# Designing a minibinder against an RlpA-like double-psi beta-barrel protein

The binder covered an exposed strand edge and its surrounding loops on an RlpA-like protein double-psi beta-barrel domain-containing protein from leotiomyceta. This surface offered backbone hydrogen bonds, aromatic rings, prolines and several acidic side chains. All structures and outcomes here were computed, with effects on binding read from scored models rather than measured.

Target sequence: MKFSLFALAATAATTVSAGRVGKATFFWQNGNYGYCGAVNPDSAYLIAASPHAGLTCGHTVQITNVGGGINNLGVGNSITATVVDRCPPEECHPNHLDLSVGAFQTLTNGQLDPPGSVEIEWQVLGGGGRGIY

Starting 70-residue minibinder: MTIKEELRERAEKKAEKYNFTATVYERDGNLYLVYRDKDDPDKPEGAPRINLNIPEKQKREIIKKMTVPV

This is the structural model for those sequences.
Amino acid sequence: MKFSLFALAATAATTVSAGRVGKATFFWQNGNYGYCGAVNPDSAYLIAASPHAGLTCGHTVQITNVGGGINNLGVGNSITATVVDRCPPEECHPNHLDLSVGAFQTLTNGQLDPPGSVEIEWQVLGGGGRGIY
Amino acid sequence: MTIKEELRERAEKKAEKYNFTATVYERDGNLYLVYRDKDDPDKPEGAPRINLNIPEKQKREIIKKMTVPV
Repeated sequence: MKFSLFALAATAATTVSAGRVGKATFFWQNGNYGYCGAVNPDSAYLIAASPHAGLTCGHTVQITNVGGGINNLGVGNSITATVVDRCPPEECHPNHLDLSVGAFQTLTNGQLDPPGSVEIEWQVLGGGGRGIY
Repeated sequence: MTIKEELRERAEKKAEKYNFTATVYERDGNLYLVYRDKDDPDKPEGAPRINLNIPEKQKREIIKKMTVPV
């Protein structure tokens, strides 16, 4: 709904931030601990976020593929994923989300070929906890 | 051949089909794969990441998944 993206005062009961535009890449954690202290399977929907993203461990995030990938595969696909790890600022700008391979494949209908990234729009749904400094 | 060299060679073969090159670097226990468009080589595309704290055999399996021949 286009209305909710511009109507700061129209729905005071729901604090939905305007979507942030960024890039998604993907990772294999391979059964290792993420920064947030847990082991999660690479098939789950997981985020390694920049320490400057304004995200914390346990935040749930809605992520939509908006283009930039090979042949526009998966444009319009949307997922919910959870912050479980830190992506160093050298690798991830504040709006960049490094996604588990399972999450990325869902966004791209299975495509992992070059360029290895897609453009995304994302917003925080809720949750949160320990910082990812 | 090292795991980094093997990843780069496999990724390059795949990237060539899309007019890209592939480079690989290691940082903080992760292996990163960076694709670059041959027509715009100063603008890297993507940086898929592999956590390297796993047995060597498992690293090779993941490299195969990342670089499935076309």

The binder's third strand paired with target F26 and W28, while its first helix and nearby aromatic residues met the target's D113–P115 loop. Each variant was built on, and compared with, the current lead, meaning the best design so far.

## K43E and L52M

This pair of loop edits was far superior by the score and became the current lead. Neither position touched the target consistently before or after, and binder R49 even lost a hydrogen bond to target Q29. The contacts did not explain the gain.

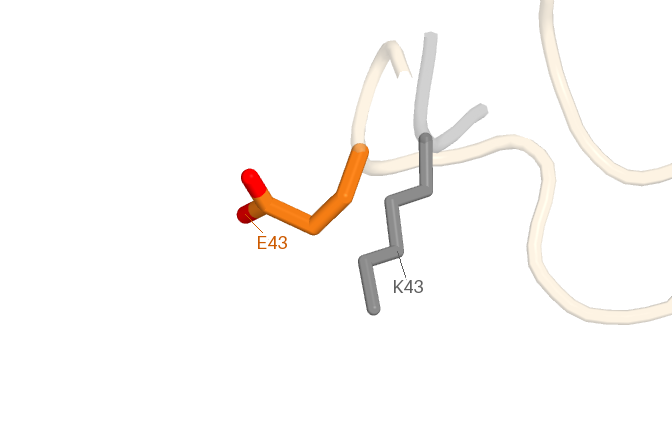
K43E, with no target residue near enough to draw; close-ups show old side chains in gray, new ones in orange and target residues in blue. Throughout, dashed lines are the polar contacts of just the one model drawn; the text follows the consensus of the predictions, so the two can differ.

## Y35F and E45F

The score rated this variant far inferior. In the binder's second strand, Y35 had rested against target P114–G116, while loop residue E45 had hydrogen-bonded to target K23 and S117 through backbone contacts. Both edits removed polar groups, but the model could not place the binder reliably, so neither could be singled out.

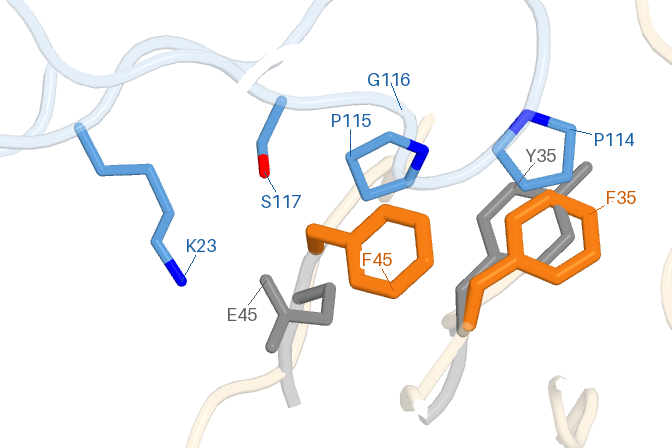
E45F and Y35F, overlaid on the earlier pose, near target K23 and P114–S117.

## A47M and N53T

Together, these edits were far inferior by the score. Binder A47, in the third strand, had only grazed target T25, and loop residue N53 had formed a backbone hydrogen bond with target N32. The docking became uncertain, possibly because branched threonine disfavored the local loop shape.

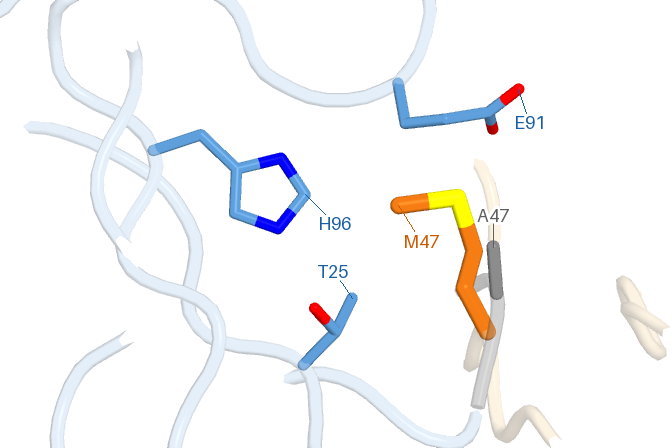
A47M, overlaid on the earlier pose, near target T25, E91 and H96.

## R27H and I54T

This variant scored as far inferior, with no dependable binding geometry. Binder R27 had reached from the first strand to the acidic target residues E90 and E91, and loop residue I54 had touched target N30. Shorter, mostly neutral histidine was probably a poor partner for those acids.

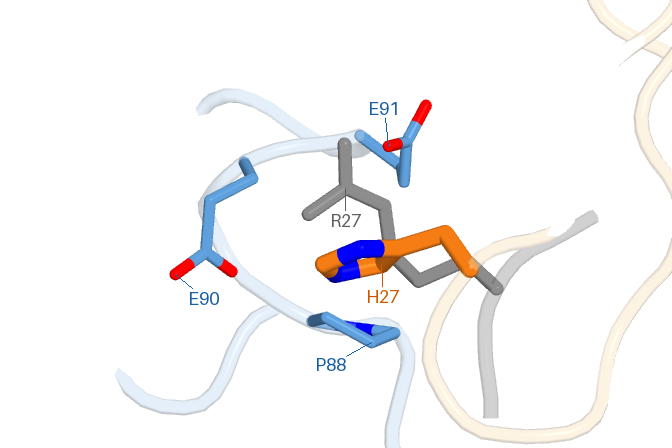
R27H beside target P88, E90 and E91.

## N53D, I54V and I62R

By the score, this trio was far inferior. Binder N53 and I54 had met target N32 and N30, which I62 in the second helix also brushed. Two new charges near this uncharged target loop may have been costly, but no trustworthy complex emerged to show it.

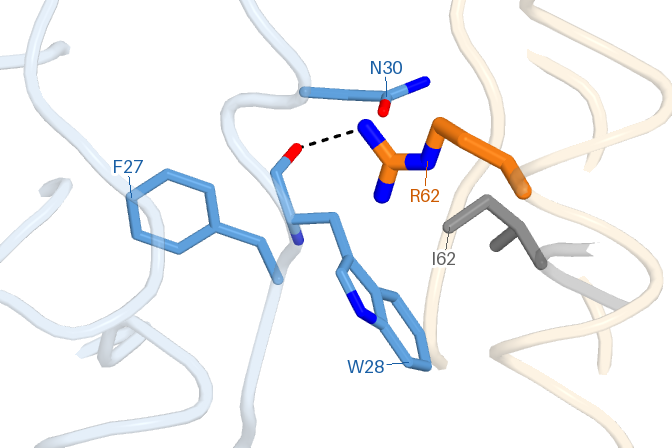
I62R near target F27, W28 and N30.

## K14R and R49N

These edits gave a far inferior score and left the binder's placement unresolved. Binder K14, in the first helix, had formed a salt bridge with target D113. R49 had paired its third-strand backbone with target F26 and W28, lain against F27 and bridged to D85 and D98. K14R preserved a charge, whereas R49N gave up both charge and reach, making it the likelier cause.

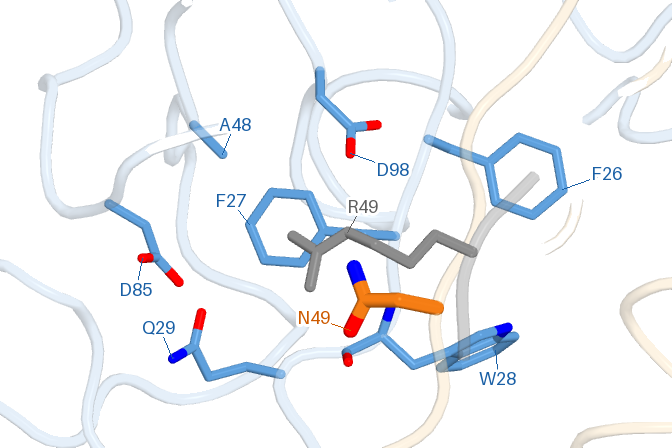
R49N among target F26–Q29, D85 and D98.

## K65T and V70L

The result was far inferior by the score. Binder K65, in the second helix, had only skimmed target W28, and terminal V70 had no lasting contact. So little contact could not account for the uncertain docking that followed.

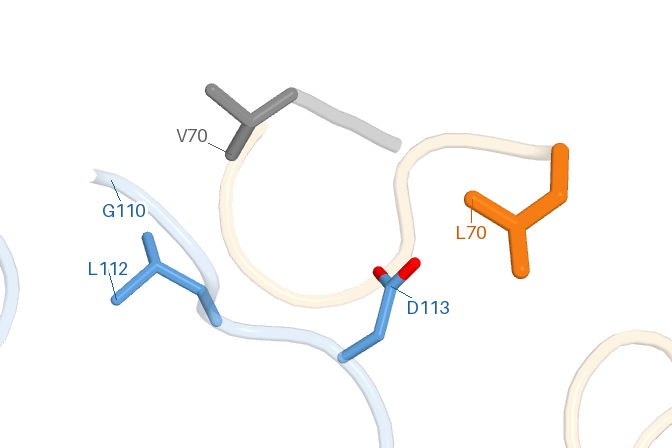
V70L, overlaid on the earlier pose, near target G110, L112 and D113.

## N51I and M66S

This combination was rated far inferior by the score, and no reliable arrangement was found. Binder N51, in the third strand, had hydrogen-bonded to target W28, Q29, N30 and N32, while M66 in the second helix had covered W28. Isoleucine cannot form side-chain hydrogen bonds and serine offers little nonpolar surface, so either edit could have hurt.

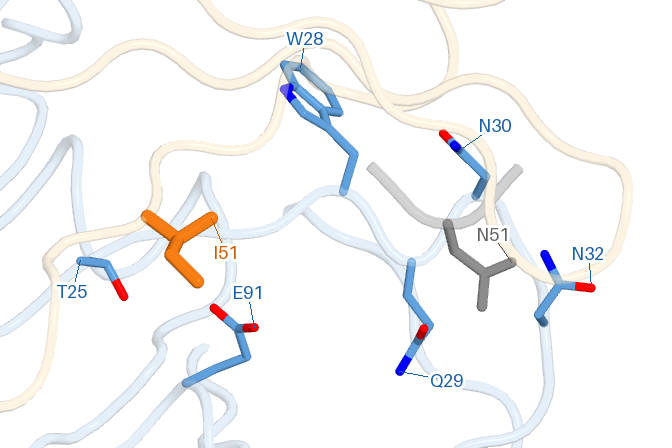
N51I, overlaid on the earlier pose, near target W28–N30 and N32.

## N51T and I62V

The score again marked the variant far inferior. Binder I62 had made only light contact with target N30, so the unsettled docking pointed more toward position 51. Threonine is polar, but probably could not reproduce the reach of asparagine's amide toward target Q29 and N32.

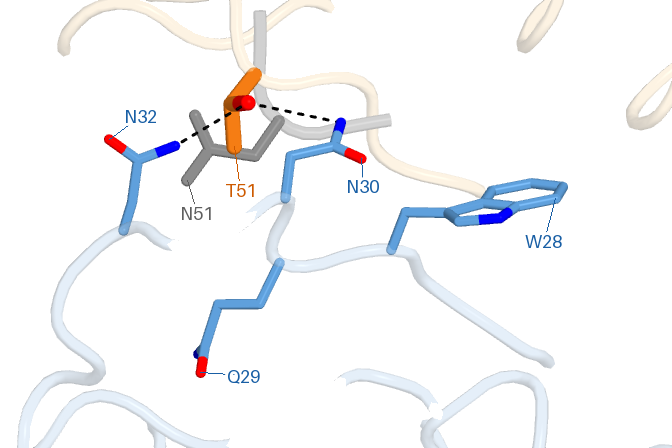
N51T beside target W28, Q29, N30 and N32.

## R27I and R49H

This pair proved far inferior by the score, yielding no credible complex. It removed two binder arginines, one facing target E90 and E91 and the other bridging target D85 and D98. Both acidic patches were presumably left without a suitable partner.

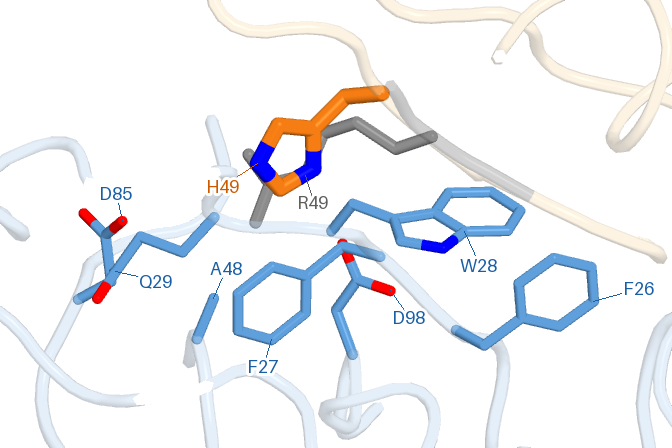
R49H among target F26–Q29, D85 and D98.

## Y18H and Y32W

These edits were inferior by the score. In the binder's first helix, H18 still touched target D113 and P114 but lost tyrosine's hydrogen bond to D113 and its contact with target I70. In the second strand, binder W32 kept target E91 and added P88. The smaller ring at 18 may have cost more than the larger one at 32 supplied.

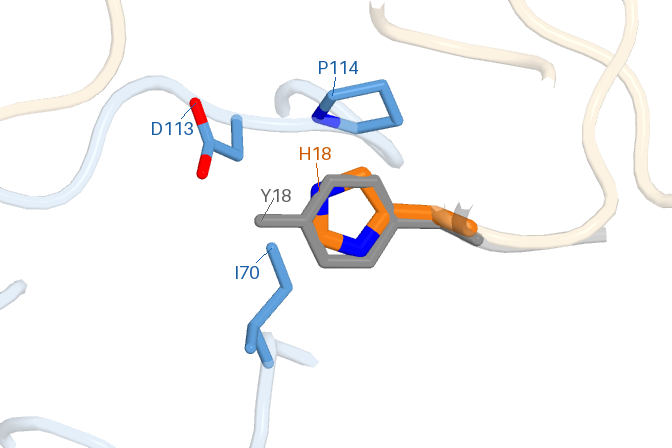
Y18H near target I70, D113 and P114.

## K14A, R27Y and K65V

This variant came out far inferior by the score. Binder A14 still touched target P114 but lost the D113 salt bridge, and Y27 and V65 had no sustained contacts. The binder shifted, separating its Y18 from target I70 and breaking hydrogen bonds from its Y18 and Y25 to target D113 and E91. Removing positive charges opposite two acidic sites plausibly drove the shift.

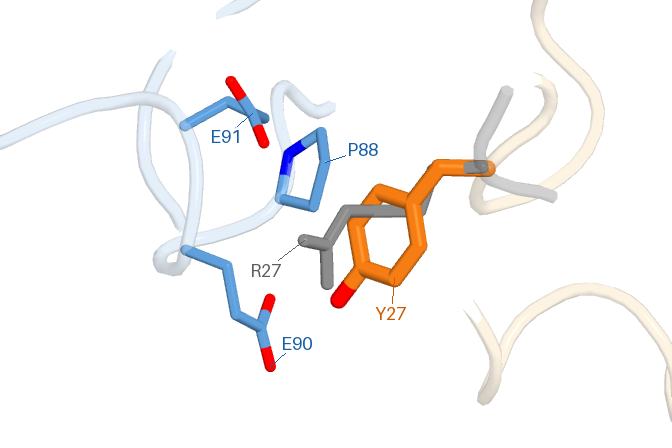
R27Y near target P88, E90 and E91.

## K14Q, E45R and G46Y

A far inferior score followed these edits, and the binder's position became uncertain. Glutamine could not keep binder K14's salt bridge with target D113, and E45R reversed a charge near target K23. Binder G46 had begun the third strand with a backbone bond to target P115, where a bulky tyrosine may not have fitted.

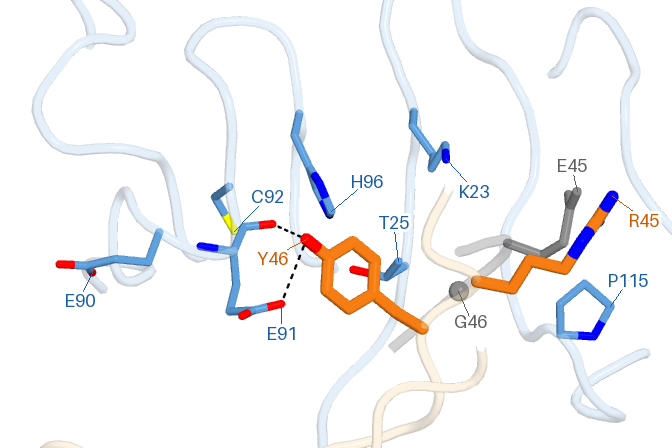
G46Y and E45R near target K23, T25, E91 and P115.

## F20Y and N51S

The score placed this pair far below the current lead. Binder Y20, in the first strand, kept phenylalanine's contacts with target P114 and P115. S51, however, merely brushed target W28, and backbone bonds from binder E45 to target K23 and binder N53 to target N32 disappeared. This again suggested that position 51 needed its amide.

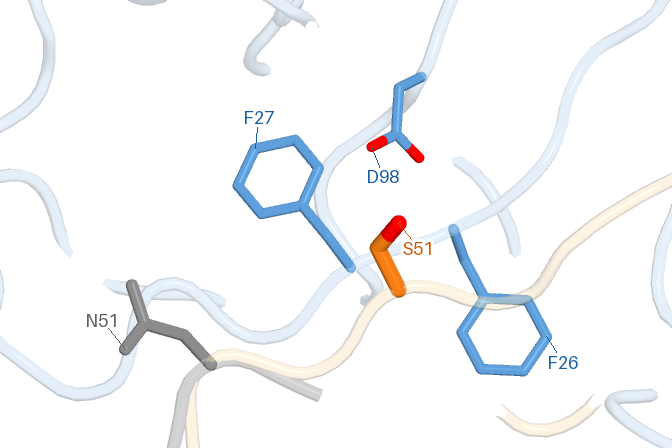
N51S, with the old binder overlaid on the new pose, near target F26, F27 and D98.

## P44W, R49I and M66F

This set was far inferior by the score and produced no convincing docking. Binder loop residue P44 had grazed target K23, and M66 had lain against target W28. Both became aromatic, while isoleucine at 49 could not bridge target D85 and D98. Every R49 replacement had now fared badly, though always alongside other edits.

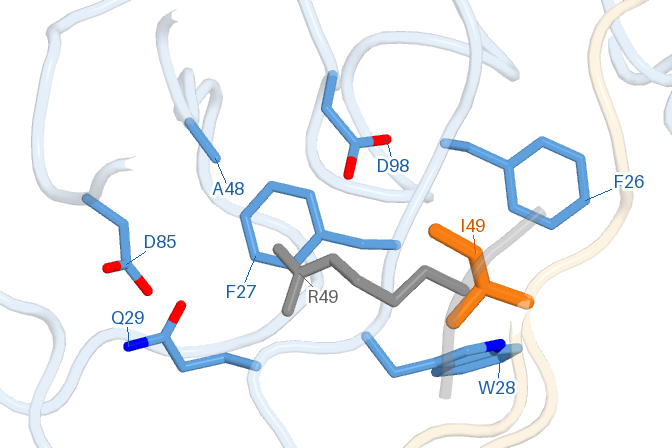
R49I among target F26–Q29, D85 and D98.

## A47M and P48A

These third-strand edits were superior by the score and entered the current lead. Binder M47 reached target T25, E91 and D98 and gained a backbone bond to F26. Binder A48 kept its contact with target F26 but lost G116, and binder Y18 lost its hold on target D113.

Methionine probably filled space that alanine had left empty, while removing proline may have eased strand pairing. The earlier loss with A47M could therefore have reflected N53T or the proline still at 48.

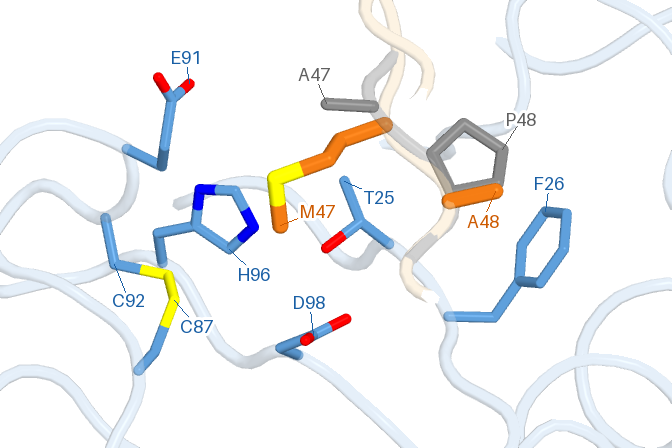
A47M and P48A near target T25, F26, E91 and D98.

## K65E, V68R and V70D

By the score, this variant was superior, and all three edits were kept. Binder E65 traded a glancing contact with target W28 for one with Q105. Binder R68 lost valine's light touch on target D113, and D70 brought a like charge close to that aspartate. These contacts did not explain the gain, although elsewhere binder M47 gained a backbone bond to target G116 and binder F20 met target P114.

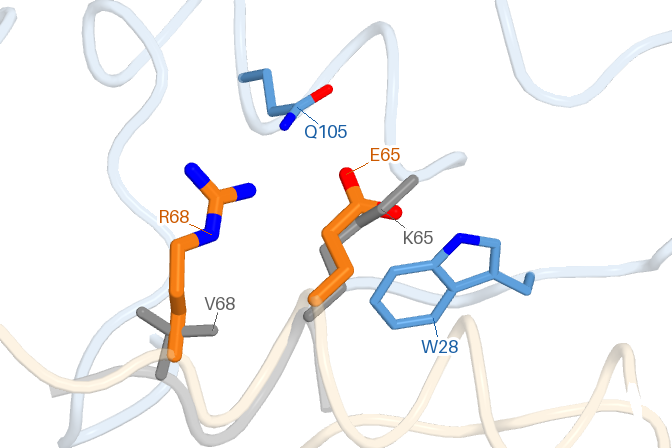
K65E and V68R near target W28 and Q105.

## R27Y, Y35I and E43S

The score judged this trio far inferior. Binder Y27 lost arginine's salt bridges with target E90 and E91, and S43 lost a hydrogen bond to target H93. Binder I35 still met target P114 and P115, but binder Y18 lost target I70 and P114, and binder G46 lost its bond to P115. As with the other R27 replacements, the missing charge was a likely contributor.

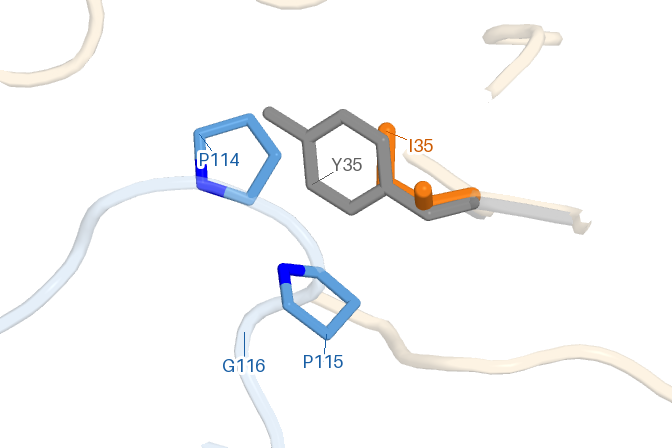
Y35I beside target P114, P115 and G116.

## E45P and M52L

This pair was superior by the score and was carried forward. Binder P45 gave up backbone bonds to target K23 and S117, only brushing K23 and T25, while the restored L52 made no lasting contact. Binder E43 exchanged target H93 for a salt bridge with K23, and binder Y18 regained target D113, though binder R27 lost its bridge to target E90. Proline may have stiffened the loop in a useful shape.

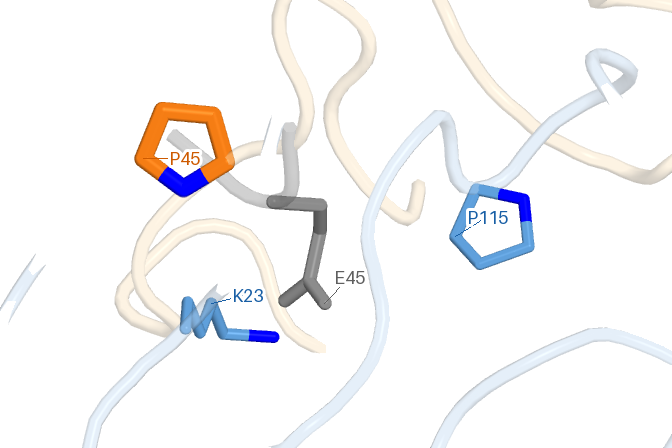
E45P near target K23 and P115.

## The final design

This last variant was the best overall, far superior to the start by the score and with a confidently predicted interface. It carried K43E, E45P, A47M, P48A, K65E, V68R and V70D.

Final sequence: MTIKEELRERAEKKAEKYNFTATVYERDGNLYLVYRDKDDPDEPPGMARINLNIPEKQKREIIKEMTRPD

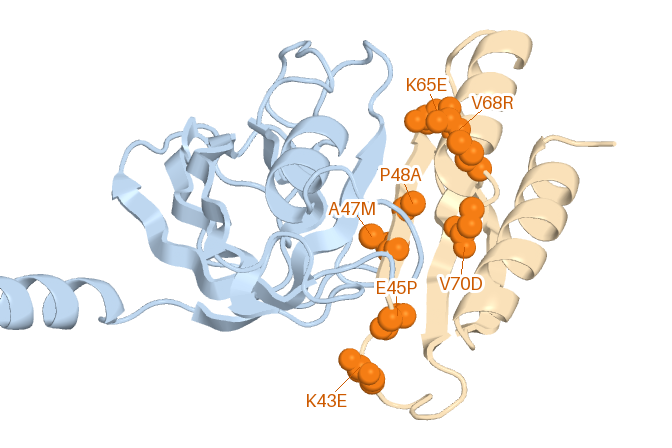
The final complex, with the target pale blue, the binder pale orange and side chains changed from the start as orange spheres.

## What this target wants from a binder

The predictions favored a binder strand paired with target F26 and W28. Along it, they favored methionine at 47 together with alanine at 48, arginine at 49 for target D85 and D98, and asparagine at 51 for target Q29 and N32.

Around that strand, the models favored binder K14 and R27 opposite target D113 and E91, and binder E43 opposite target K23, with proline nearby at 45. Aromatic binder residues Y18, F20 and Y35 covered target P114 and P115. Nonpolar binder I62 and M66 covered target W28, and binder N53 met target N32.

The predictions argued against removing the positive charges at binder positions 14, 27 and 49, replacing the asparagines at 51 and 53, or crowding position 46. Because edits always came in groups, each single-position preference remains an inference.